# Minibinder variants against Fels-1 Prophage Protein-like

The target was Fels-1 Prophage Protein-like, from Betaproteobacteria.

Target sequence: MSKTLLITMLLTSTSLFASGLDYKPGAICDKKAGFCADMQGVSVALTKEYLGAKAEQKLMDRINKVGAADFDPTWFTMSGGLTCKTKEKTCWSSRYGDKVDAKATKTLFGS

Starting binder: EEYQKVWKLIESDDYAQLYLKNGIYAVVQFSLLYSKSGKPYPVGGEARLFDKNGNFLRMPTPKEEKELEKLYQ

The two are predicted to dock like this:
């Protein structure tokens, strides 16, 4: 049964076609995952503004499932594996952290 | 004839789960929120279907996606 090599191939091949990511001035929205983020991280306000009240409610439910006191808005992974840490002012193309995503990093952090 | 979880990668930088149904493997790549301690919480998933040799077959149908979503939400 082939397991781990399959997952690696899948994750490396997905980034070419935007997985519902919408790049806005100072923000990135993920319609599939249902949230937006800015330079400070996951944003309930921007999620409502750009994705609507239904997405806002679903995001709030997800945050409450983590536990509001335990949730870290400064760290998130969007569709396709795009992973950002706002405390490091950097986004990477995967959770693996092997390559900086220049477009996303510039969008959120200006650099 | 439902998908059955065969493997979960918990500590990989590439958080995903592997499911099997009738010789077809579904690999679900997650969108995540994180706790302060770094524990990942899935908030979305993208599935792709592969054969037993690891060759990409096709994207799941909407029905198959809903079936898989029950396993990780």
């Amino acid at each position: 049964m082939s397991k781990t090599l399959l997952i690696t191939m899948l994750l490396t091949s997905t980034s070419l076609f935007a997985s519902g990511l919408d790049y806005k001035p100072g923000a990135i929205c993920d319609k599939k995952a249902g949230f937006c983020a800015d330079m400070q991280g996951v944003s309930v306000a921007l999620t409502k503004e750009y994705l609507g009240a239904k997405a806002e409610q679903k995001l709030m439910d997800r945050i409450n499932k983590v536990g509001a006191a335990d949730f870290d808005p400064t760290w998130f992974t969007m569709s396709g594996g795009l992973t950002c840490k706002t405390k490091e002012k950097t986004c990477w193309s995967s959770r693996y952290g092997d390559k900086v995503d220049a477009k996303a990093t510039k969008t959120l952090f200006g650099s | 004839e439902e998908y059955q979880k065969v493997w979960k990668l918990i500590e990989s930088d590439d958080y995903a789960q592997l499911y099997l149904k009738n010789g077809i493997y579904a690999v679900v790549q997650f969108s995540l929120l994180y706790s302060k301690s770094g524990k990942p919480y899935p908030v979305g998933g993208e599935a792709r279907l592969f054969d037993k040799n690891g060759n990409f077959l096709r994207m799941p149908t909407p029905k198959e996606e809903k079936e898989l979503e029950k396993l990780y939400q």

All structures and binding effects described here were computed, not measured.

## The central strands and their neighbours

Y15N/L32I in the binder: a better predicted binder, and the new template. Loop residue Asn15 still lay against target Arg95, while Ile32, in strand 3, kept leucine's packing on Thr77 and Arg95 and its backbone hydrogen bond to Thr77. The gain may have come from a shift in pose, which brought binder Glu11 against target Lys3 and Thr4 and into a hydrogen bond with the Ile7 backbone.

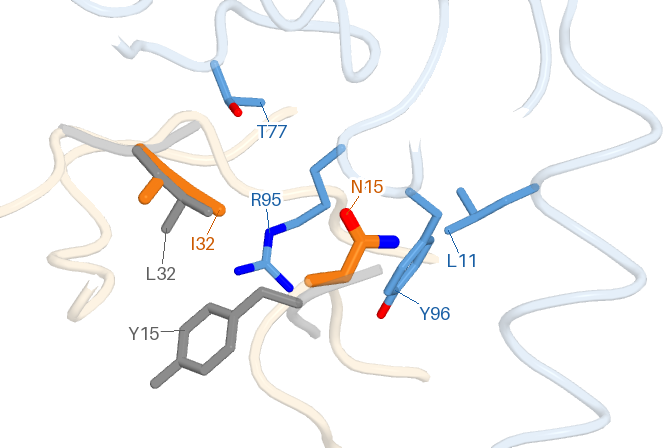
Y15N/L32I near target Thr77 and Arg95, with old side chains gray, new ones orange and target residues blue. Each close-up shows one of several predicted models, with close polar atoms joined by dashes; a bond that most other predictions lack is treated as absent in the text.

D13V/E46H was predicted to weaken binding greatly. In strand 1, Val13 met target Leu6, where aspartate had made only glancing contacts. In strand 4, His46 stayed against target Lys32 but lost glutamate's hydrogen bond to Ser19. Histidine also lacks a negative charge to complement the lysine, though either change could have been responsible.

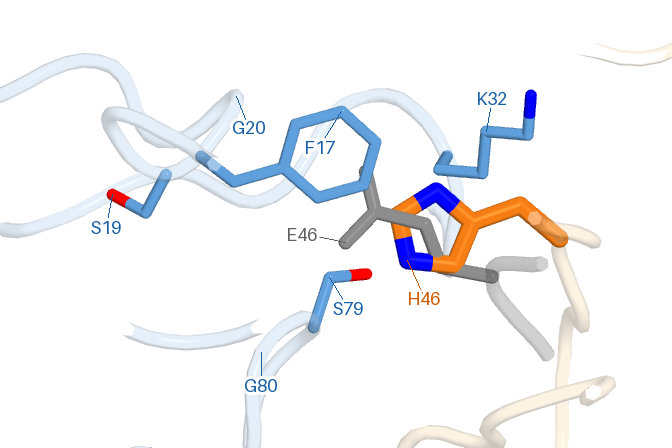
E46H with target Ser19 and Lys32.

Q29Y/I32M was flagged by the prediction as probably looser than the template. Strand 3 residue Gln29 had fitted against target Leu11 and Gly80, whereas the bulkier tyrosine lay on Leu10. Met32 kept its hold on target Thr77 but left Arg95, and binder Glu11 lost Thr4 and Ile7, suggesting a disturbance beyond the changed sites.

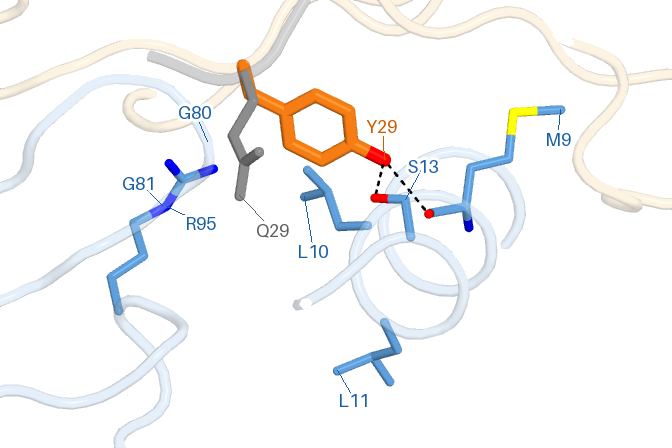
Q29Y with target Leu10, Leu11 and Gly80.

Taken together, N15D/E69S appeared binding-neutral in the prediction. Asp15 added a salt bridge to target Arg95 and a hydrogen bond to Tyr96, while helix residue 69 gave up a faint contact with target Lys32. The new polar bonds may have barely repaid the cost of displacing water.

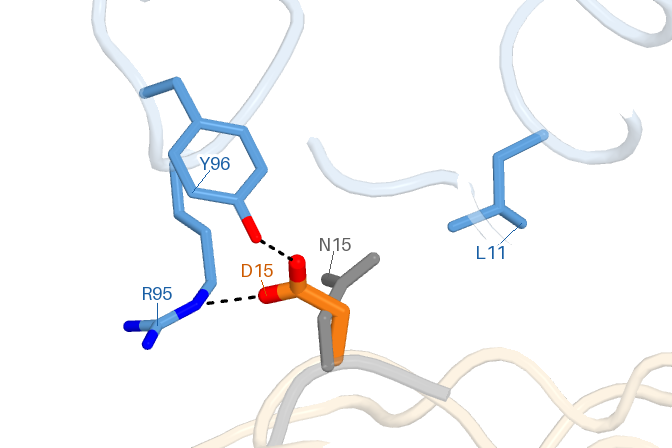
N15D with target Arg95 and Tyr96.

Judged against the template, D13W/D14Q/A16M greatly diminished predicted binding. Trp13 and the strand 2 residue Met16 both settled on target Leu10, whereas Ala16 had rested on Ile7. Loop residue 14 only skimmed the target before and after. The pose moved and binder Glu11 lost Lys3, Thr4 and the Ile7 hydrogen bond, perhaps displaced by the added bulk.

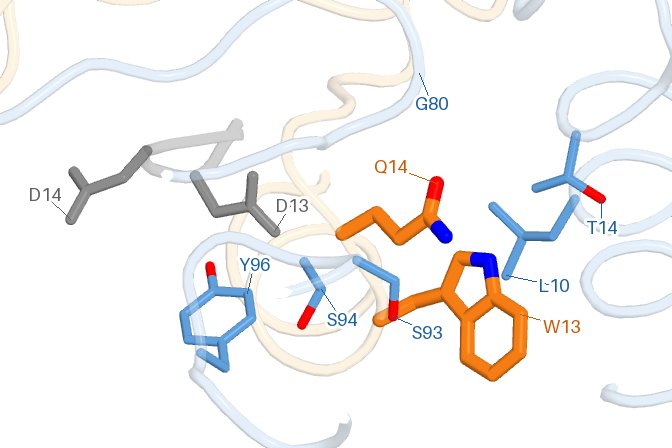
D13W/D14Q near target Leu10 and Tyr96, with the old binder laid onto the new pose.

## The strand edge facing Asp72 to Thr77

L33P/F56H: a far worse predicted binder, for which no reliable pose emerged. Binder Leu33 had nestled against target Phe35 and Phe71, and loop residue Phe56 against Phe17. Proline suits strands poorly, and here it fell between two residues that bonded to the target backbone. That made it the likelier cause, although His56 was not tested alone.

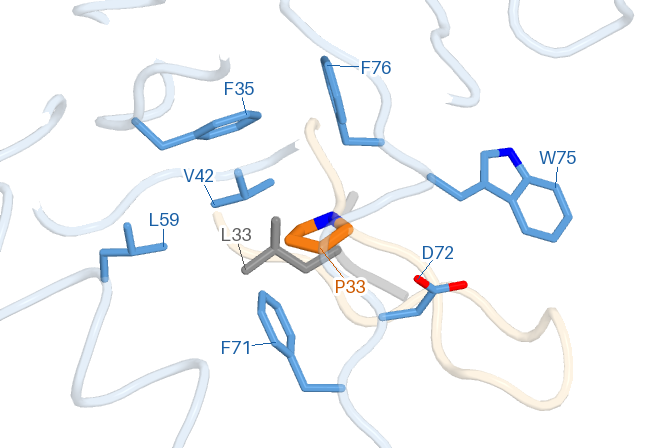
L33P with target Phe35 and Phe71.

Y34N/G54V was predicted to leave binding about as it was. Asn34 preserved the backbone bond to target Asp72, the packing on Trp75 and the hydrogen bond to Arg95. It lost tyrosine's contacts with Phe76 and Thr77 but bonded to the Trp75 backbone. Loop residue Val54 reached target Leu6 and Leu10 as glycine could not, possibly offsetting the missing ring.

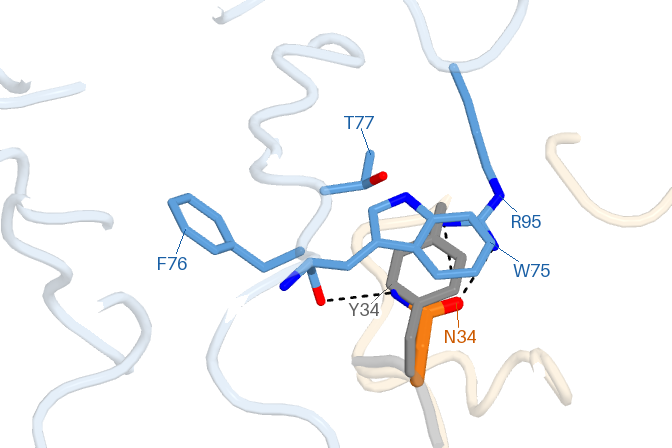
Y34N with target Trp75, Phe76, Thr77 and Arg95.

## The target's N-terminal segment and the adjoining sheet

E11R/L18E/P40Q was modelled as probably much looser than the template. Binder Glu11 had held target Lys3, Thr4 and Ile7, and Leu18, in strand 2, had covered Leu6 and Ile7. Neither replacement kept a stable contact, and the pose shifted, while position 40 remained peripheral. A positive charge near Lys3 and a carboxylate facing a hydrophobic helix were both plausible liabilities.

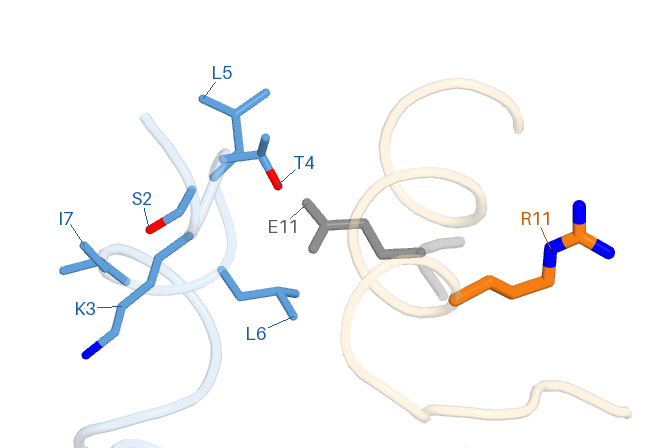
E11R with target Lys3, Thr4 and Ile7.

As a set, Q29E/Y34Q/E46L appeared neutral for predicted binding. Glu29 stayed on target Leu11 and traded Gly80 for Gly81. Gln34 retained Asp72, Trp75 and Arg95, again suggesting that the ring was dispensable. Leu46 lost the hydrogen bond to target Ser19 but lay against Lys32 and Gly80. New hydrogen bonds from binder Asp13 and Asn15 to target Tyr96 and Arg95 may have compensated.

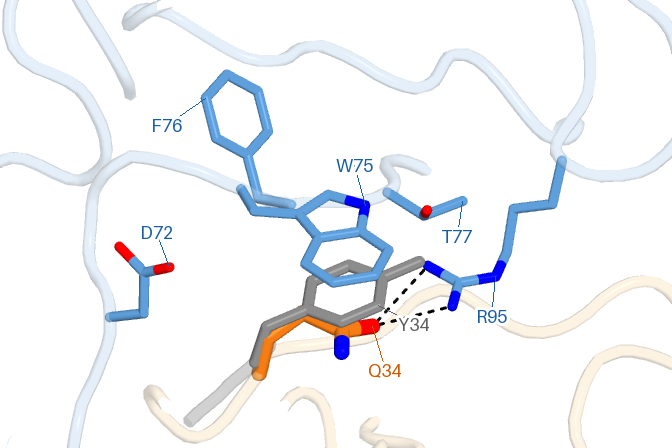
Y34Q with target Asp72, Trp75 and Arg95.

Compared with the template, E11D/V43T/E46D sharply reduced predicted binding. The shorter Asp11 still touched target Lys3 and Ile7 but lost Thr4 and the hydrogen bond to the Ile7 backbone. In strand 4, Thr43 stayed against target Arg62 without valine's backbone hydrogen bond, and Asp46 exchanged the Ser19 bond for a salt bridge to Lys32. Preserving charge was apparently not enough when reach was lost.

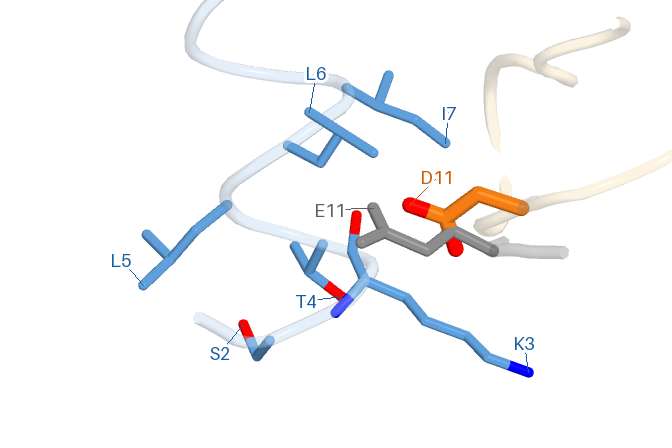
E11D with target Lys3, Thr4 and Ile7.

E11Q/D14N: a far worse binder by prediction. Each change replaced a carboxylate with an amide, and neither new residue held a lasting contact. The pose shifted, parting binder Asn15 from target Arg95 and binder Ala16 from Ile7. Since Asp14 had only grazed Arg95, losing Glu11 seemed the likelier cause.

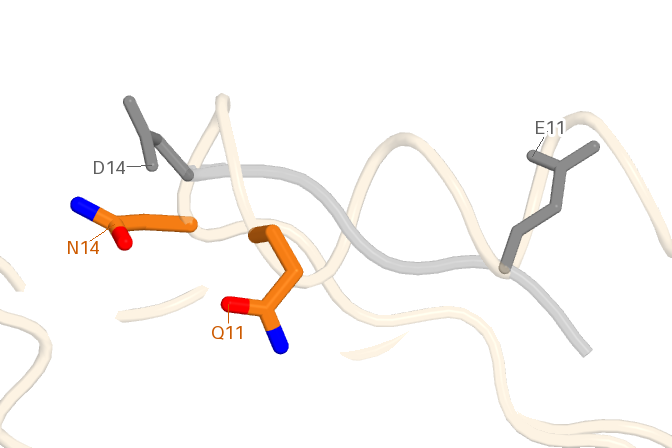
E11Q/D14N with the old binder laid onto the new pose and no target residue close enough to be drawn.

## The flanking loops and strand 4

D14H/R48F/F56Y was predicted to weaken binding. In strand 4, Arg48 had donated hydrogen bonds to target Ser19 and the Phe17 backbone. Phenylalanine cannot do this, and it kept only the packing on Thr14. Tyr56 remained on target Phe17, while His14 made no firm contact. The lost bonds offered one possible explanation.

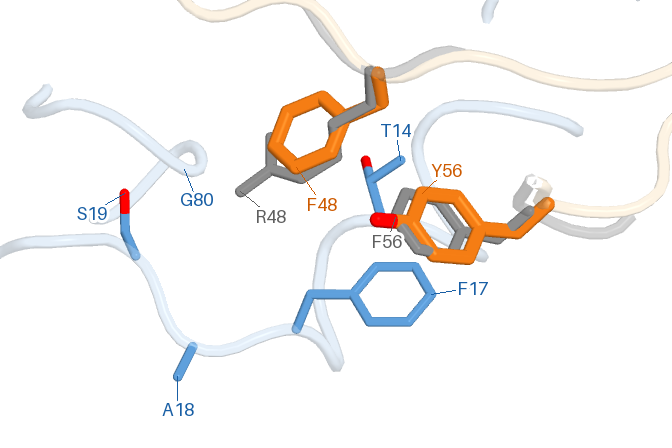
R48F/F56Y with target Thr14, Phe17 and Ser19.

D13F/F56W was predicted to bind more loosely than the template. Phe13 leaned on target Leu6, while Trp56 left Phe17 and only brushed Thr12. Binder Glu11 again lost Lys3, Thr4 and its Ile7 hydrogen bond, so the new hydrophobic contact may have come at the expense of a more useful one.

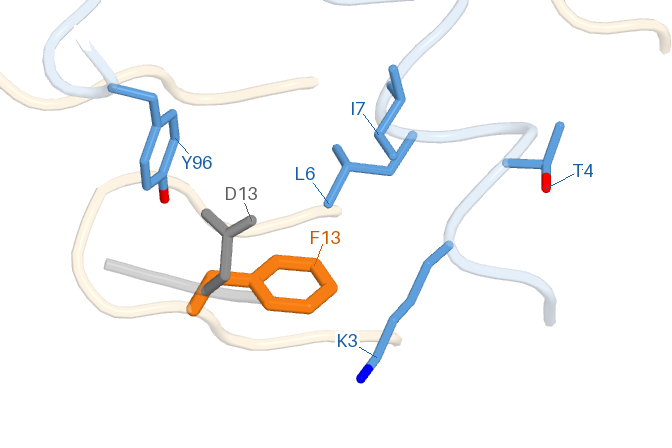
D13F with target Lys3, Thr4, Leu6 and Ile7.

As a pair, F30M/E46L appeared to disfavor binding in the model. Position 30, in strand 3, hardly met the target with either side chain, and Leu46 kept target Lys32 but lost Ser19. The pose moved, and binder Glu11 let go of Thr4 and Ile7. E46L had been tolerated in other company, so Phe30 may have supported the binder's fold, but the contacts did not settle this.

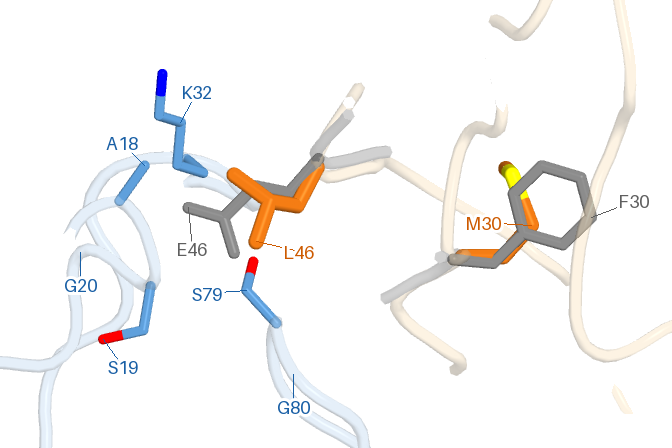
F30M/E46L with target Ser19, Lys32 and Gly80.

Relative to the template, K36R/V43I/R48Y made little difference to predicted binding. Loop residue Arg36 kept lysine's bonds to target Ala69 and Asp70 and added one to the Phe71 backbone, but came near the like-charged Lys87. Ile43 extended valine's contact with target Arg62 to Phe35, while Tyr48 gave up the bonds to Phe17 and Ser19. Gains and losses may have cancelled.

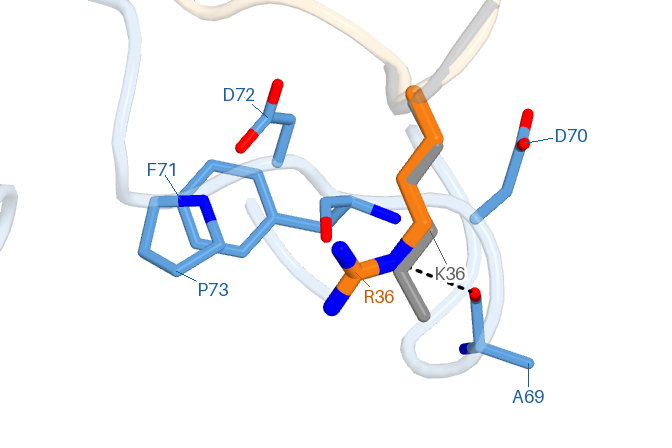
K36R with target Ala69, Asp70, Phe71 and Asp72.

S12E/G38A/V43I was predicted to strengthen binding and became the template. In strand 4, the added methyl of Ala38 rested on target Trp75, and Ile43 again reached Phe35 while keeping Arg62. Position 12 stayed at the margin. Binder Asp13 also gained a hydrogen bond to target Tyr96, and Asp14 a salt bridge to Arg95. Small additions of nonpolar surface plausibly helped, though no change was isolated.

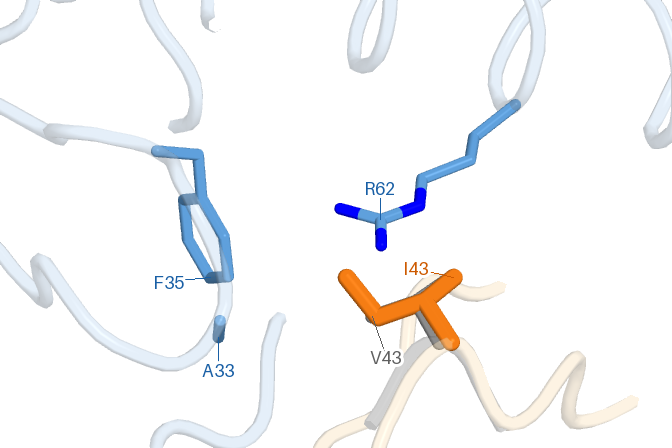
V43I with target Ala33, Phe35 and Arg62.

## The final design

The best design carried Y15N/L32I and S12E/G38A/V43I. It was predicted to bind far better than the starting binder, with a confidently modelled interface.

Final binder: EEYQKVWKLIEEDDNAQLYLKNGIYAVVQFSILYSKSAKPYPIGGEARLFDKNGNFLRMPTPKEEKELEKLYQ

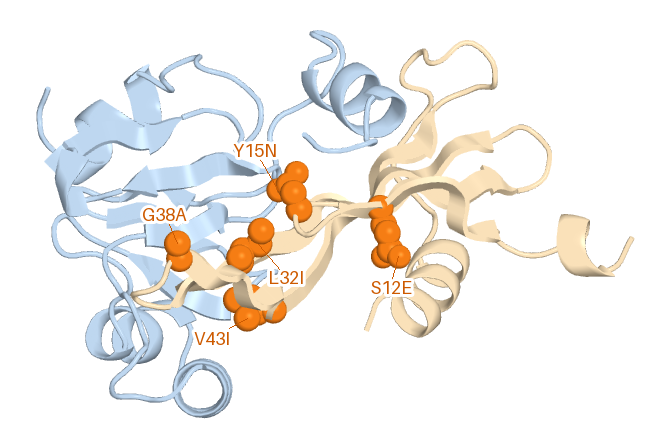
The final complex, with the target pale blue, the binder pale orange and side chains that differ from the start as orange spheres.

## What the target wants

The predictions favored an intact binder strand 3, with backbone bonds from positions 32 and 34 to target Thr77 and Asp72, continued by Lys36 to Asp70. Between them, hydrophobic Leu33 faced target Phe35 and Phe71. Position 34 accepted tyrosine, asparagine or glutamine, all able to hydrogen-bond to Arg95. Modest nonpolar side chains, Ala38 and Ile43, suited target Trp75 and Phe35.

At the target's N-terminal helix, the models favored binder Glu11, backed by hydrophobic Leu18, Val27 and Phe50 against target Leu6, Ile7, Leu10 and Leu11. Every variant replacing Glu11 fared far worse, although each carried other changes.

Around the rim, small polar binder residues at 13 to 15 suited target Arg95 and Tyr96. Binder Glu46 and Arg48 bonded to target Ser19, though each could be replaced in some combinations, and Phe56 covered Phe17.

The predictions argued against proline at binder position 33, hydrophobic residues at 13, a charge at 18, and combinations that pulled Glu11 off the helix. Extra salt bridges did not by themselves ensure better predicted binding.